The target, an aminoacyl-tRNA synthetase class I anticodon-binding domain-containing protein: MVPLVQERIKTLADVIALVDFFFQEDISYEPEMLIGKKMTAAESLEALRRAYETVAELPSFDEGTLETALRNLAEELGLKAGQLFGIIRVAITGKKVAPPLFGTMANLGRERTLARMEKALKLLEQLAK

The starting design, an 82-residue minibinder: SKEEIRRIFEEAIEKVRWLLERATGELGEVVAKTLPRMENKYRIFEAMPNQDDFDEEEHAKVARMMAIIAELLMEQWRRRNQ

The predicted pose of the binder on its target:
């Protein structure tokens, strides 16, 4: 775990971003950011719900396992990978452009990743009503 | 185990305390802001009841992330002082 993070984190700015994500208990963003490109709120909600279930059940919580499982999910749902990953990226970071998604998820750990996804699901549920 | 998790927390905090005495500029500012955040996580861990296996796994992940952050900050210091 540490070697993978070290390879991807090269600058002080990268370290600062990681510190801020880790110690920030709540992230804040406009809920509409969770709506995937060319998707409805309802479609985005279903995609994120399925992603949550997938992440919760992974046998290991590392970058490779996360990437493989979520790419397979995108294909299963008939989504472009960028559509699914974009939704997850906003849920995890509050940003559309952020450090590498799967490395960020692996470093946050399963419980914190799921907590952020759960909050995002609640926001999407309100939008899809 | 809880003792192994405690050691990980303590090593991470020791590294950041070491850096606080030495790092300057923007790195020094990051180190100064990070240390109390780490100490707070350690305090929460120390208050943890011994019987909660779920809480133990959660704190282990926190400790490991703190260890990663401490090492990344140390690497930034080394690059500037080499």

The site was a largely hydrophobic helical face of the target, running from Leu12 to Phe23 and flanked by the Ile9 to Thr11 loop and the Ala106 to Arg112 stretch. The binder met it with its second and third helices. All structures here were modeled, and every outcome is a prediction drawn from them, not a measurement. Each step edited the binder and was compared with the baseline, the best design up to then.

## Step 1: Lys61

The first edit put histidine in place of Lys61, a third-helix residue that only grazed the target's Gly109 and Arg110. The design ranked far higher and became the baseline. His61 lay against the target's Asn107 and Gly109 and hydrogen-bonded to the Asn107 backbone, while binder Glu57 gained a salt bridge to target Arg110. A compact polar ring probably suited this exposed backbone better than a flexible lysine.

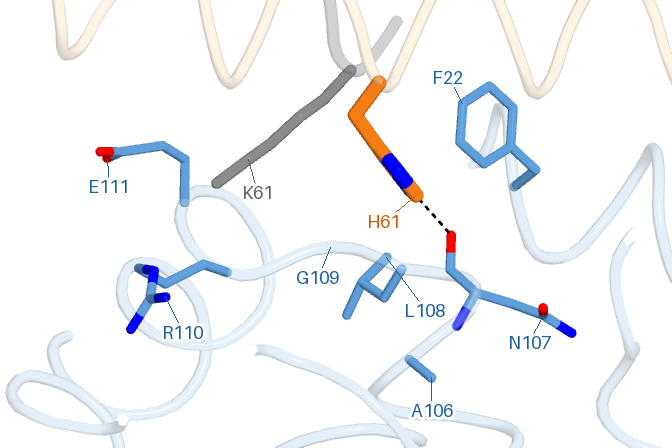
Histidine (orange) in place of Lys61 (gray), with target residues including Asn107 and Gly109 in blue. In every panel, a dashed line is a polar contact in that particular model; the text goes by what most predictions agree on, which may be fewer bonds.

## Step 2: Gln76

Proline went in place of Gln76, which lay late in the third helix and hydrogen-bonded to the target backbone at Lys10 and Leu12. The variant ranked far lower and was dropped. It could not be placed reliably on the target. Proline cannot donate those bonds and may also have distorted the helix.

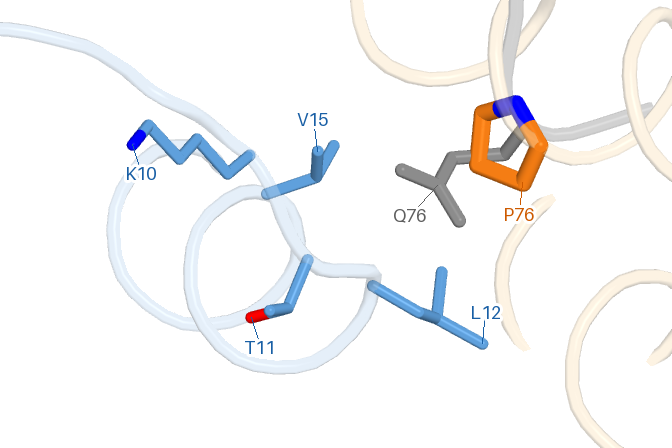
Proline in place of Gln76, overlaid on the earlier pose near target Lys10 and Leu12.

## Step 3: Ile68

Next came arginine in place of Ile68, whose side chain reached from the third helix to the target's Val2 and Leu4. This ranked higher and was carried forward. Arg68 formed a salt bridge with the target's Glu7, suggesting that a long polar side chain could reach partners unavailable to isoleucine.

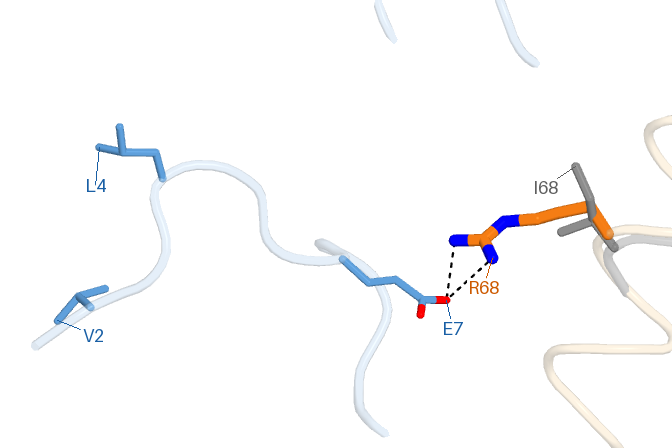
Arginine in place of Ile68, with target Val2, Leu4 and Glu7.

## Step 4: Arg37 and Glu58

This step put leucine in place of Arg37 and lysine in place of Glu58. From the second helix, Arg37 had paired with the target's Asp20 and rested on Phe23; from the third, Glu58 had touched its Glu111 and paired with Arg112. The ranking hardly moved, and the baseline stayed. Both salt bridges vanished while the Phe23 and Glu111 contacts survived, so neither bridge seemed essential, though the edits could have offset each other.

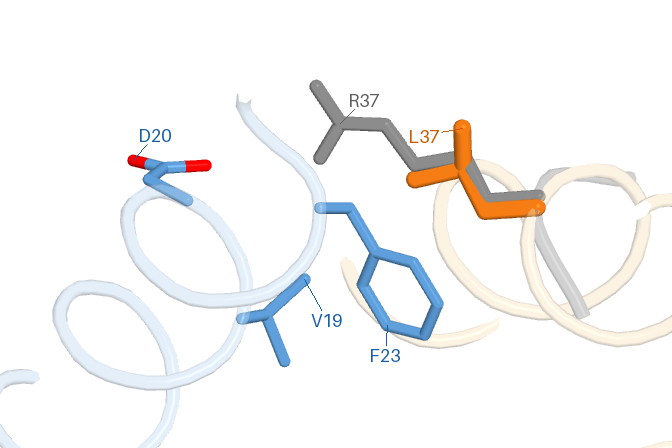
Leucine in place of Arg37, with target Val19, Asp20 and Phe23.

## Step 5: Arg37

Lysine was tried in place of Arg37, the partner of the target's Asp20 and Phe23. The design ranked far lower and was discarded. Its model gave no dependable binding position. Keeping the positive charge was evidently not enough, and the contacts did not explain why.

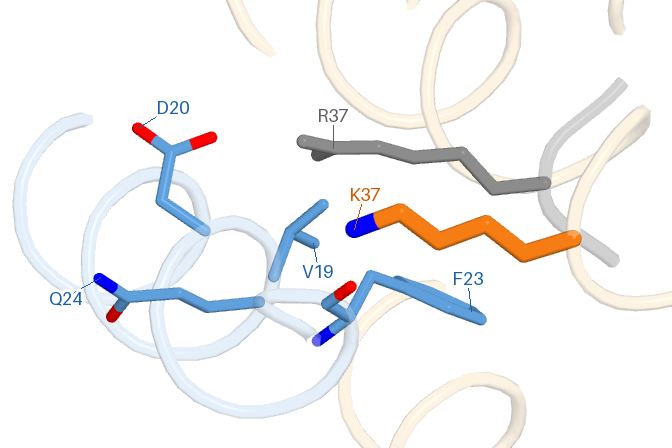
Lysine in place of Arg37, overlaid on the earlier pose near target Asp20 and Phe23.

## Step 6: Arg37 and Arg68

Glutamine in place of Arg37 came with isoleucine in place of Arg68. The arginines had paired with the target's Asp20 and Glu7, respectively. Ranking lower, the variant was set aside. Gln37 still touched target Phe23 and Ile68 returned to Val2, but both salt bridges were gone, as was binder Glu57's to target Arg110. Undoing step 3 may have been enough to cause the drop.

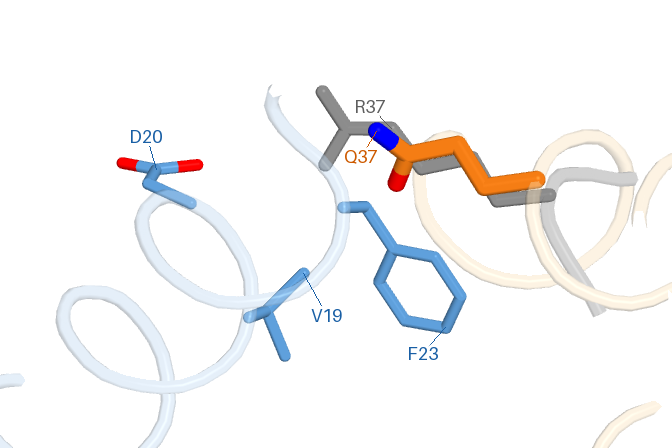
Glutamine in place of Arg37, with target Val19, Asp20 and Phe23.

## Step 7: His61

The edit was phenylalanine in place of His61, which in the baseline hydrogen-bonded to the target backbone at Asn107 and Gly109. It ranked far lower and was not kept. No trustworthy arrangement of the complex emerged. Phenylalanine is larger and lacks ring nitrogens, so histidine's size or hydrogen bonding probably mattered more than aromaticity.

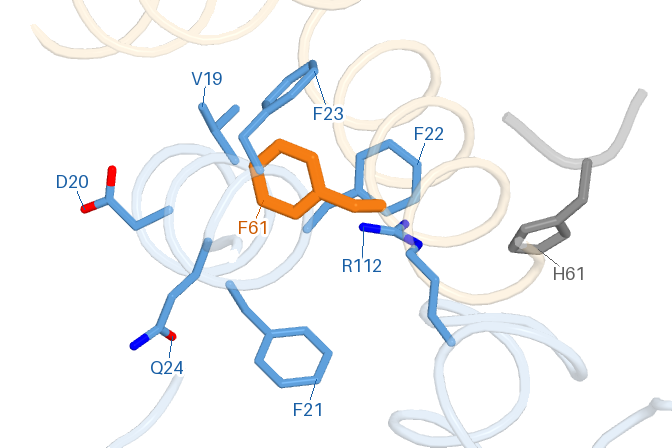
Phenylalanine in place of His61, overlaid on the earlier pose with target Phe22, Phe23 and Arg112.

## Step 8: Glu58 and Gln76

Histidine went in place of both Glu58 and Gln76. The glutamate had touched the target's Glu111 and paired with Arg112, and the glutamine had bonded to its Lys10 and Leu12 backbone. The pair ranked higher, giving a new baseline. His58 lay against Glu111 and Arg112, while His76 kept the Lys10 bond and contacts with Thr11 and Leu12. Removing an acid beside Glu111 may have helped, but neither edit could be credited alone.

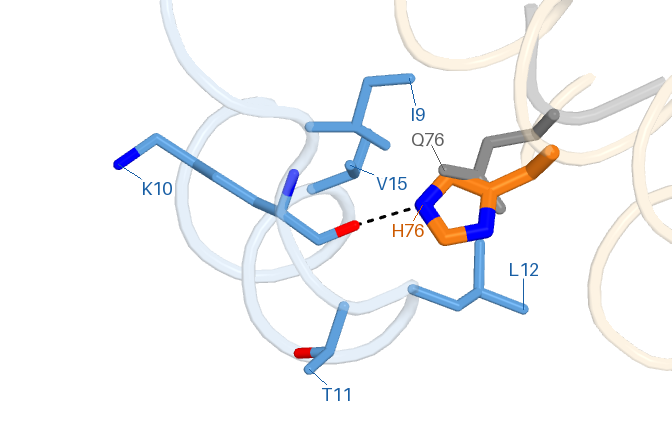
Histidine in place of Gln76, with target Lys10, Thr11 and Leu12.

## Step 9: Ile69 and Leu72

Two third-helix edits put valine in place of Ile69 and glycine in place of Leu72. Ile69 had nestled against the target's Leu18, Val19 and Phe22, and Leu72 against Val15. The result ranked far lower, leaving the baseline intact. Val69 reached only Leu18, and Gly72 scarcely met the target. The smaller residues likely left the hydrophobic center underfilled, and glycine may have loosened the helix.

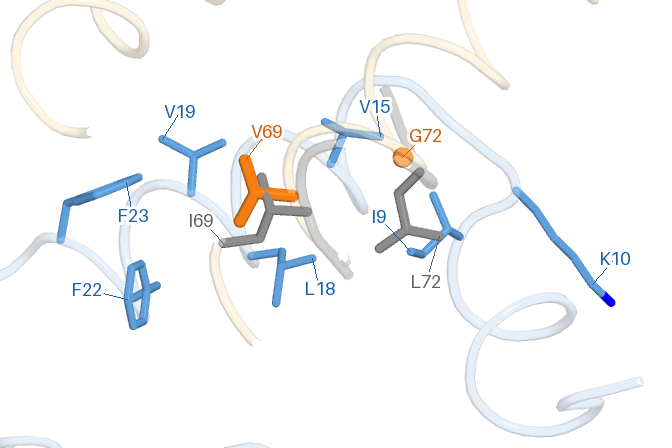
Valine in place of Ile69 and glycine in place of Leu72, with target Val15, Leu18, Val19 and Phe22.

## Step 10: Leu27 and Arg37

The second helix received phenylalanine in place of Leu27, which touched the target's Leu12, and isoleucine in place of Arg37, which met Asp20 and Phe23. This design ranked far lower and went no further. Its position on the target was uncertain. Extra bulk at 27 or a β-branched side chain at 37 could have disturbed the fit.

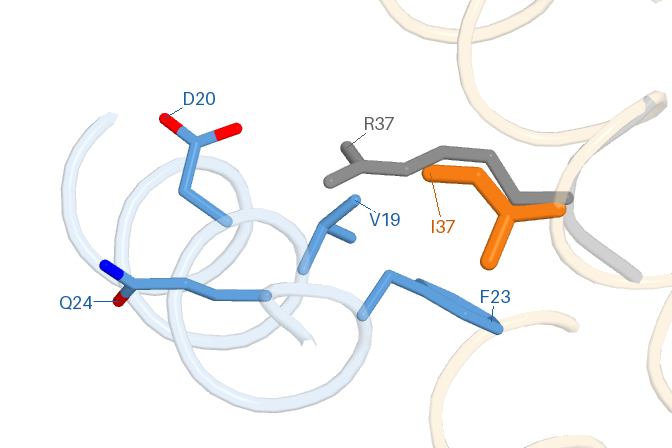
Isoleucine in place of Arg37, overlaid on the earlier pose near target Asp20 and Phe23.

## Step 11: Lys33

Aspartate went in place of Lys33, a second-helix residue salt-bridged to the target's Asp20. The variant ranked far lower and was rejected. Asp33 sat close to Asp20, so an attraction had probably become a repulsion.

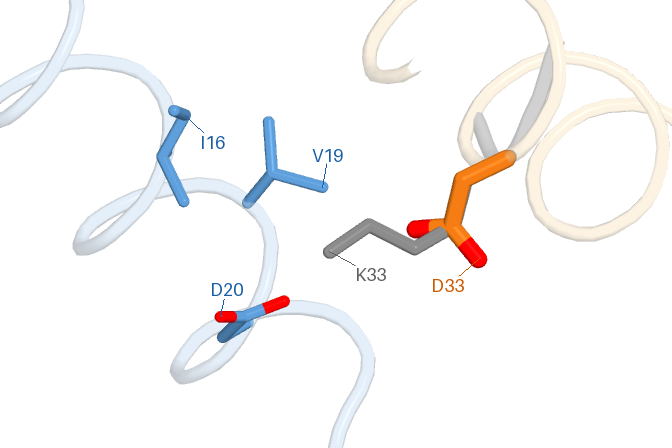
Aspartate in place of Lys33, with target Ile16, Val19 and Asp20.

## Step 12: Glu75

The edit put alanine in place of Glu75, which leaned from the third helix onto the target's Ile9. The design ranked level with the baseline, which was retained. Ala75 had no lasting contact with the target, suggesting that this touch contributed little.

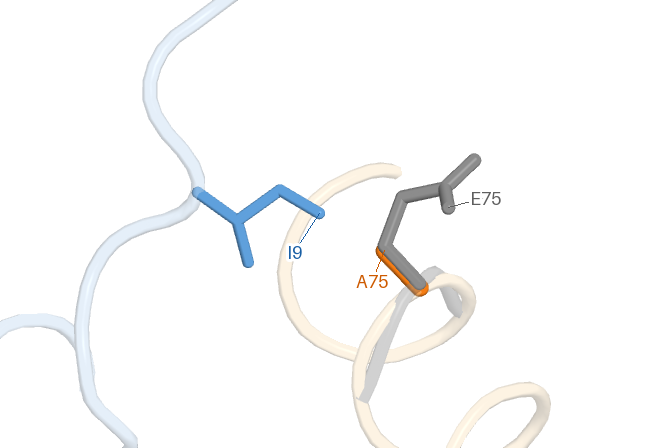
Alanine in place of Glu75, with target Ile9.

## Step 13: Arg79

One helical turn further on, glutamate went in place of Arg79, which also touched the target's Ile9. The ranking was essentially unchanged, and so was the baseline. Glu79 made no consistent target contact, so the position was likely peripheral.

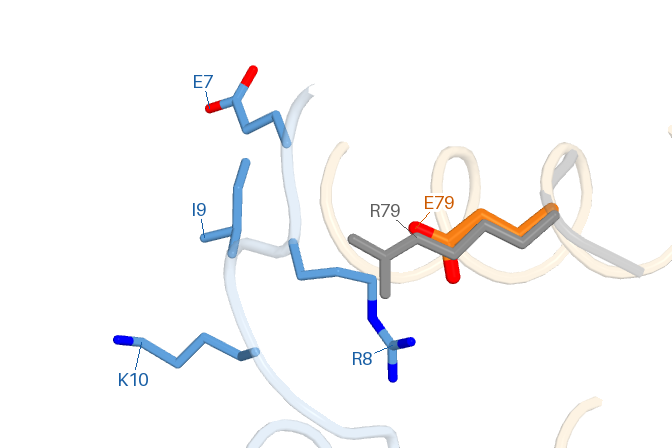
Glutamate in place of Arg79, with target Glu7, Arg8, Ile9 and Lys10.

## Step 14: Leu27 and Glu75

Histidine in place of Leu27 accompanied arginine in place of Glu75; the old residues had touched the target's Leu12 and Ile9, respectively. The variant ranked neither clearly higher nor lower and was not adopted. His27 kept the Leu12 contact, while Arg75 found no stable partner. Binder His61 and His76 each lost a bond to the target backbone, so not every such bond appeared necessary.

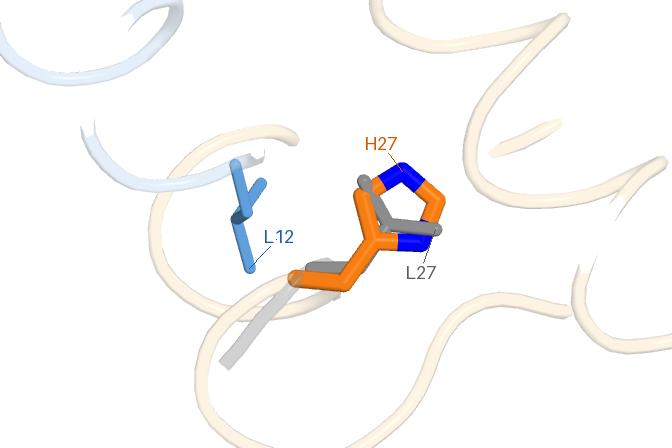
Histidine in place of Leu27, with target Leu12.

## Step 15: Glu57 and Arg68

This step put aspartate in place of Glu57 and tyrosine in place of Arg68. Glu57, in the third helix, had paired with the target's Arg110, and Arg68 by now hydrogen-bonded to its Asn107, near Lys10. Together the edits ranked far lower and were abandoned. Asp57, probably too short, lost the salt bridge, and Tyr68 settled on target Leu18. Either lost polar contact could have contributed.

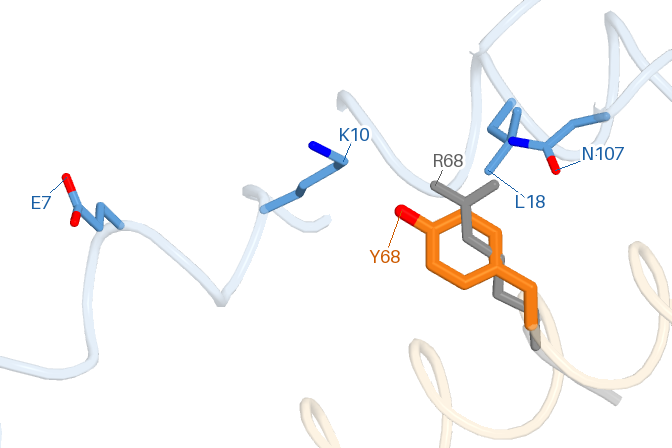
Tyrosine in place of Arg68, with target Glu7, Lys10, Leu18 and Asn107.

## Step 16: Arg68

Isoleucine alone went in place of Arg68, which bonded to the target's Asn107 and lay near the like-charged Lys10. The design ranked lower, so arginine stayed. Ile68 held no regular contact with the target. As in step 3, polar reach seemed to be arginine's advantage, although its partner had changed.

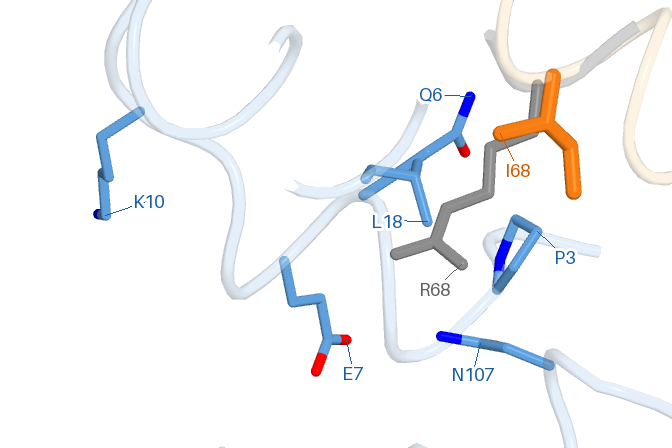
Isoleucine in place of Arg68, with target Glu7, Lys10 and Asn107.

## Step 17: Glu26 and His61

Serine in place of Glu26 was combined with valine in place of His61. From the second helix, Glu26 had rested on the target's Leu12 and Ile16; His61 had bonded to its backbone at Ala106, Asn107 and Gly109. The variant ranked far lower and was dropped. Ser26 only brushed Leu12, and Val61 touched Gly109 without hydrogen bonding. Step 7 made the loss of histidine a likely cause, though serine may have added to it.

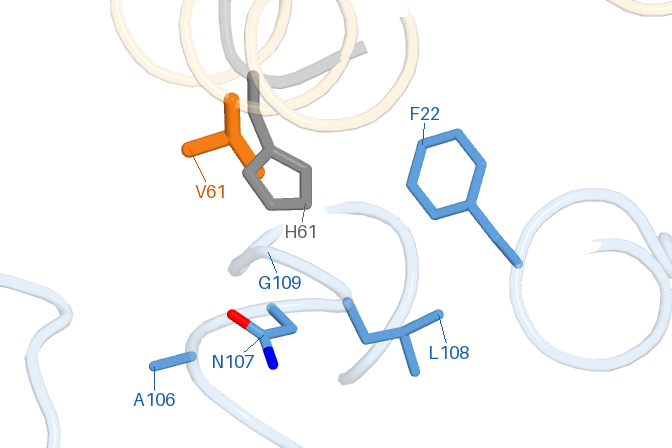
Valine in place of His61, with target Ala106, Asn107 and Gly109.

## Step 18: Val30 and Glu75

The edits were leucine in place of Val30, a second-helix contact of the target's Ile16, and proline in place of Glu75, which touched Ile9. The design ranked about even, and the baseline remained. Leu30 extended to target Val15 and Val19, while Pro75 lost the Ile9 contact. The added packing either counted for little or was offset by the proline.

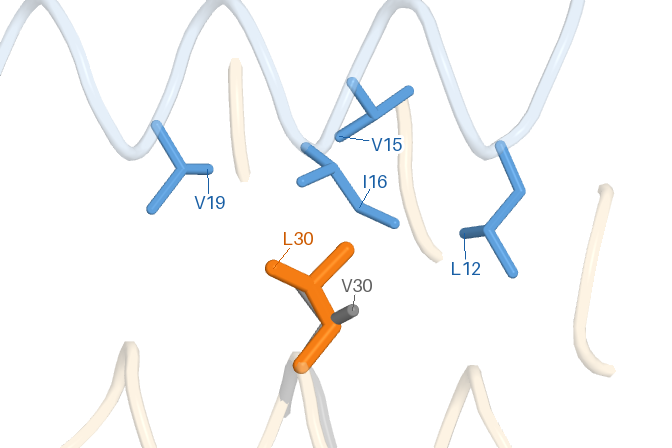
Leucine in place of Val30, with target Val15, Ile16 and Val19.

## Step 19: Arg37

Histidine went in place of Arg37, still paired with the target's Asp20 and resting on Phe23. It made no real difference to the ranking and was not carried forward. His37 kept only the Phe23 contact. The salt bridge thus appeared dispensable, perhaps because binder Lys33 also paired with Asp20.

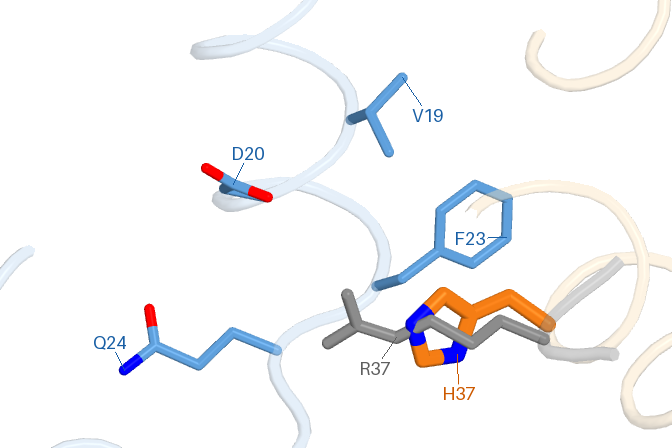
Histidine in place of Arg37, with target Val19, Asp20 and Phe23.

## What this target wants

The best design came from step 8 and carried His58, His61, Arg68 and His76. It ranked far higher than the start, and its interface was predicted with confidence.

Its sequence: SKEEIRRIFEEAIEKVRWLLERATGELGEVVAKTLPRMENKYRIFEAMPNQDDFDEEHHAHVARMMARIAELLMEHWRRRNQ

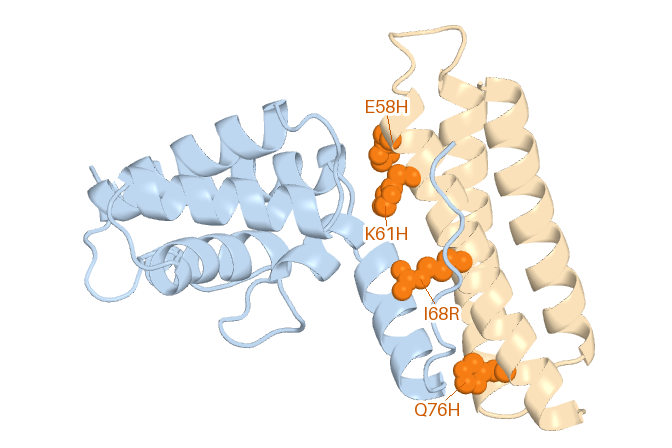
The final complex, with the target pale blue, the binder pale orange and side chains differing from the start as orange spheres.

The predictions favor a well-filled hydrophobic center. Binder Val62, Met65, Ile69, Leu72 and Leu73 covered the target's Val15, Leu18, Val19 and Phe22, and shrinking 69 and 72 together was costly. Binder Glu26, Leu27 and Val30 covered the target's Leu12 and Ile16, and Met38 lay on its Phe23.

Around that center, they favor polar side chains that fit their partners. The clearest cases were histidine at binder position 61, against the target's Ala106 to Gly109 backbone, and the long arginine at 68. Lysine at 33 suited the target's Asp20. Histidines at 58 and 76 were supported only as a pair, and glutamate at 57, facing target Arg110, was never tested alone.

The models argue against an acid at binder position 33, proline at 76, isoleucine at 68, and phenylalanine or probably valine at 61. Position 37 accepted histidine but, for unexplained reasons, not lysine, so even conservative edits there need checking. Positions 75 and 79 tolerated the edits tried, with no predicted gain.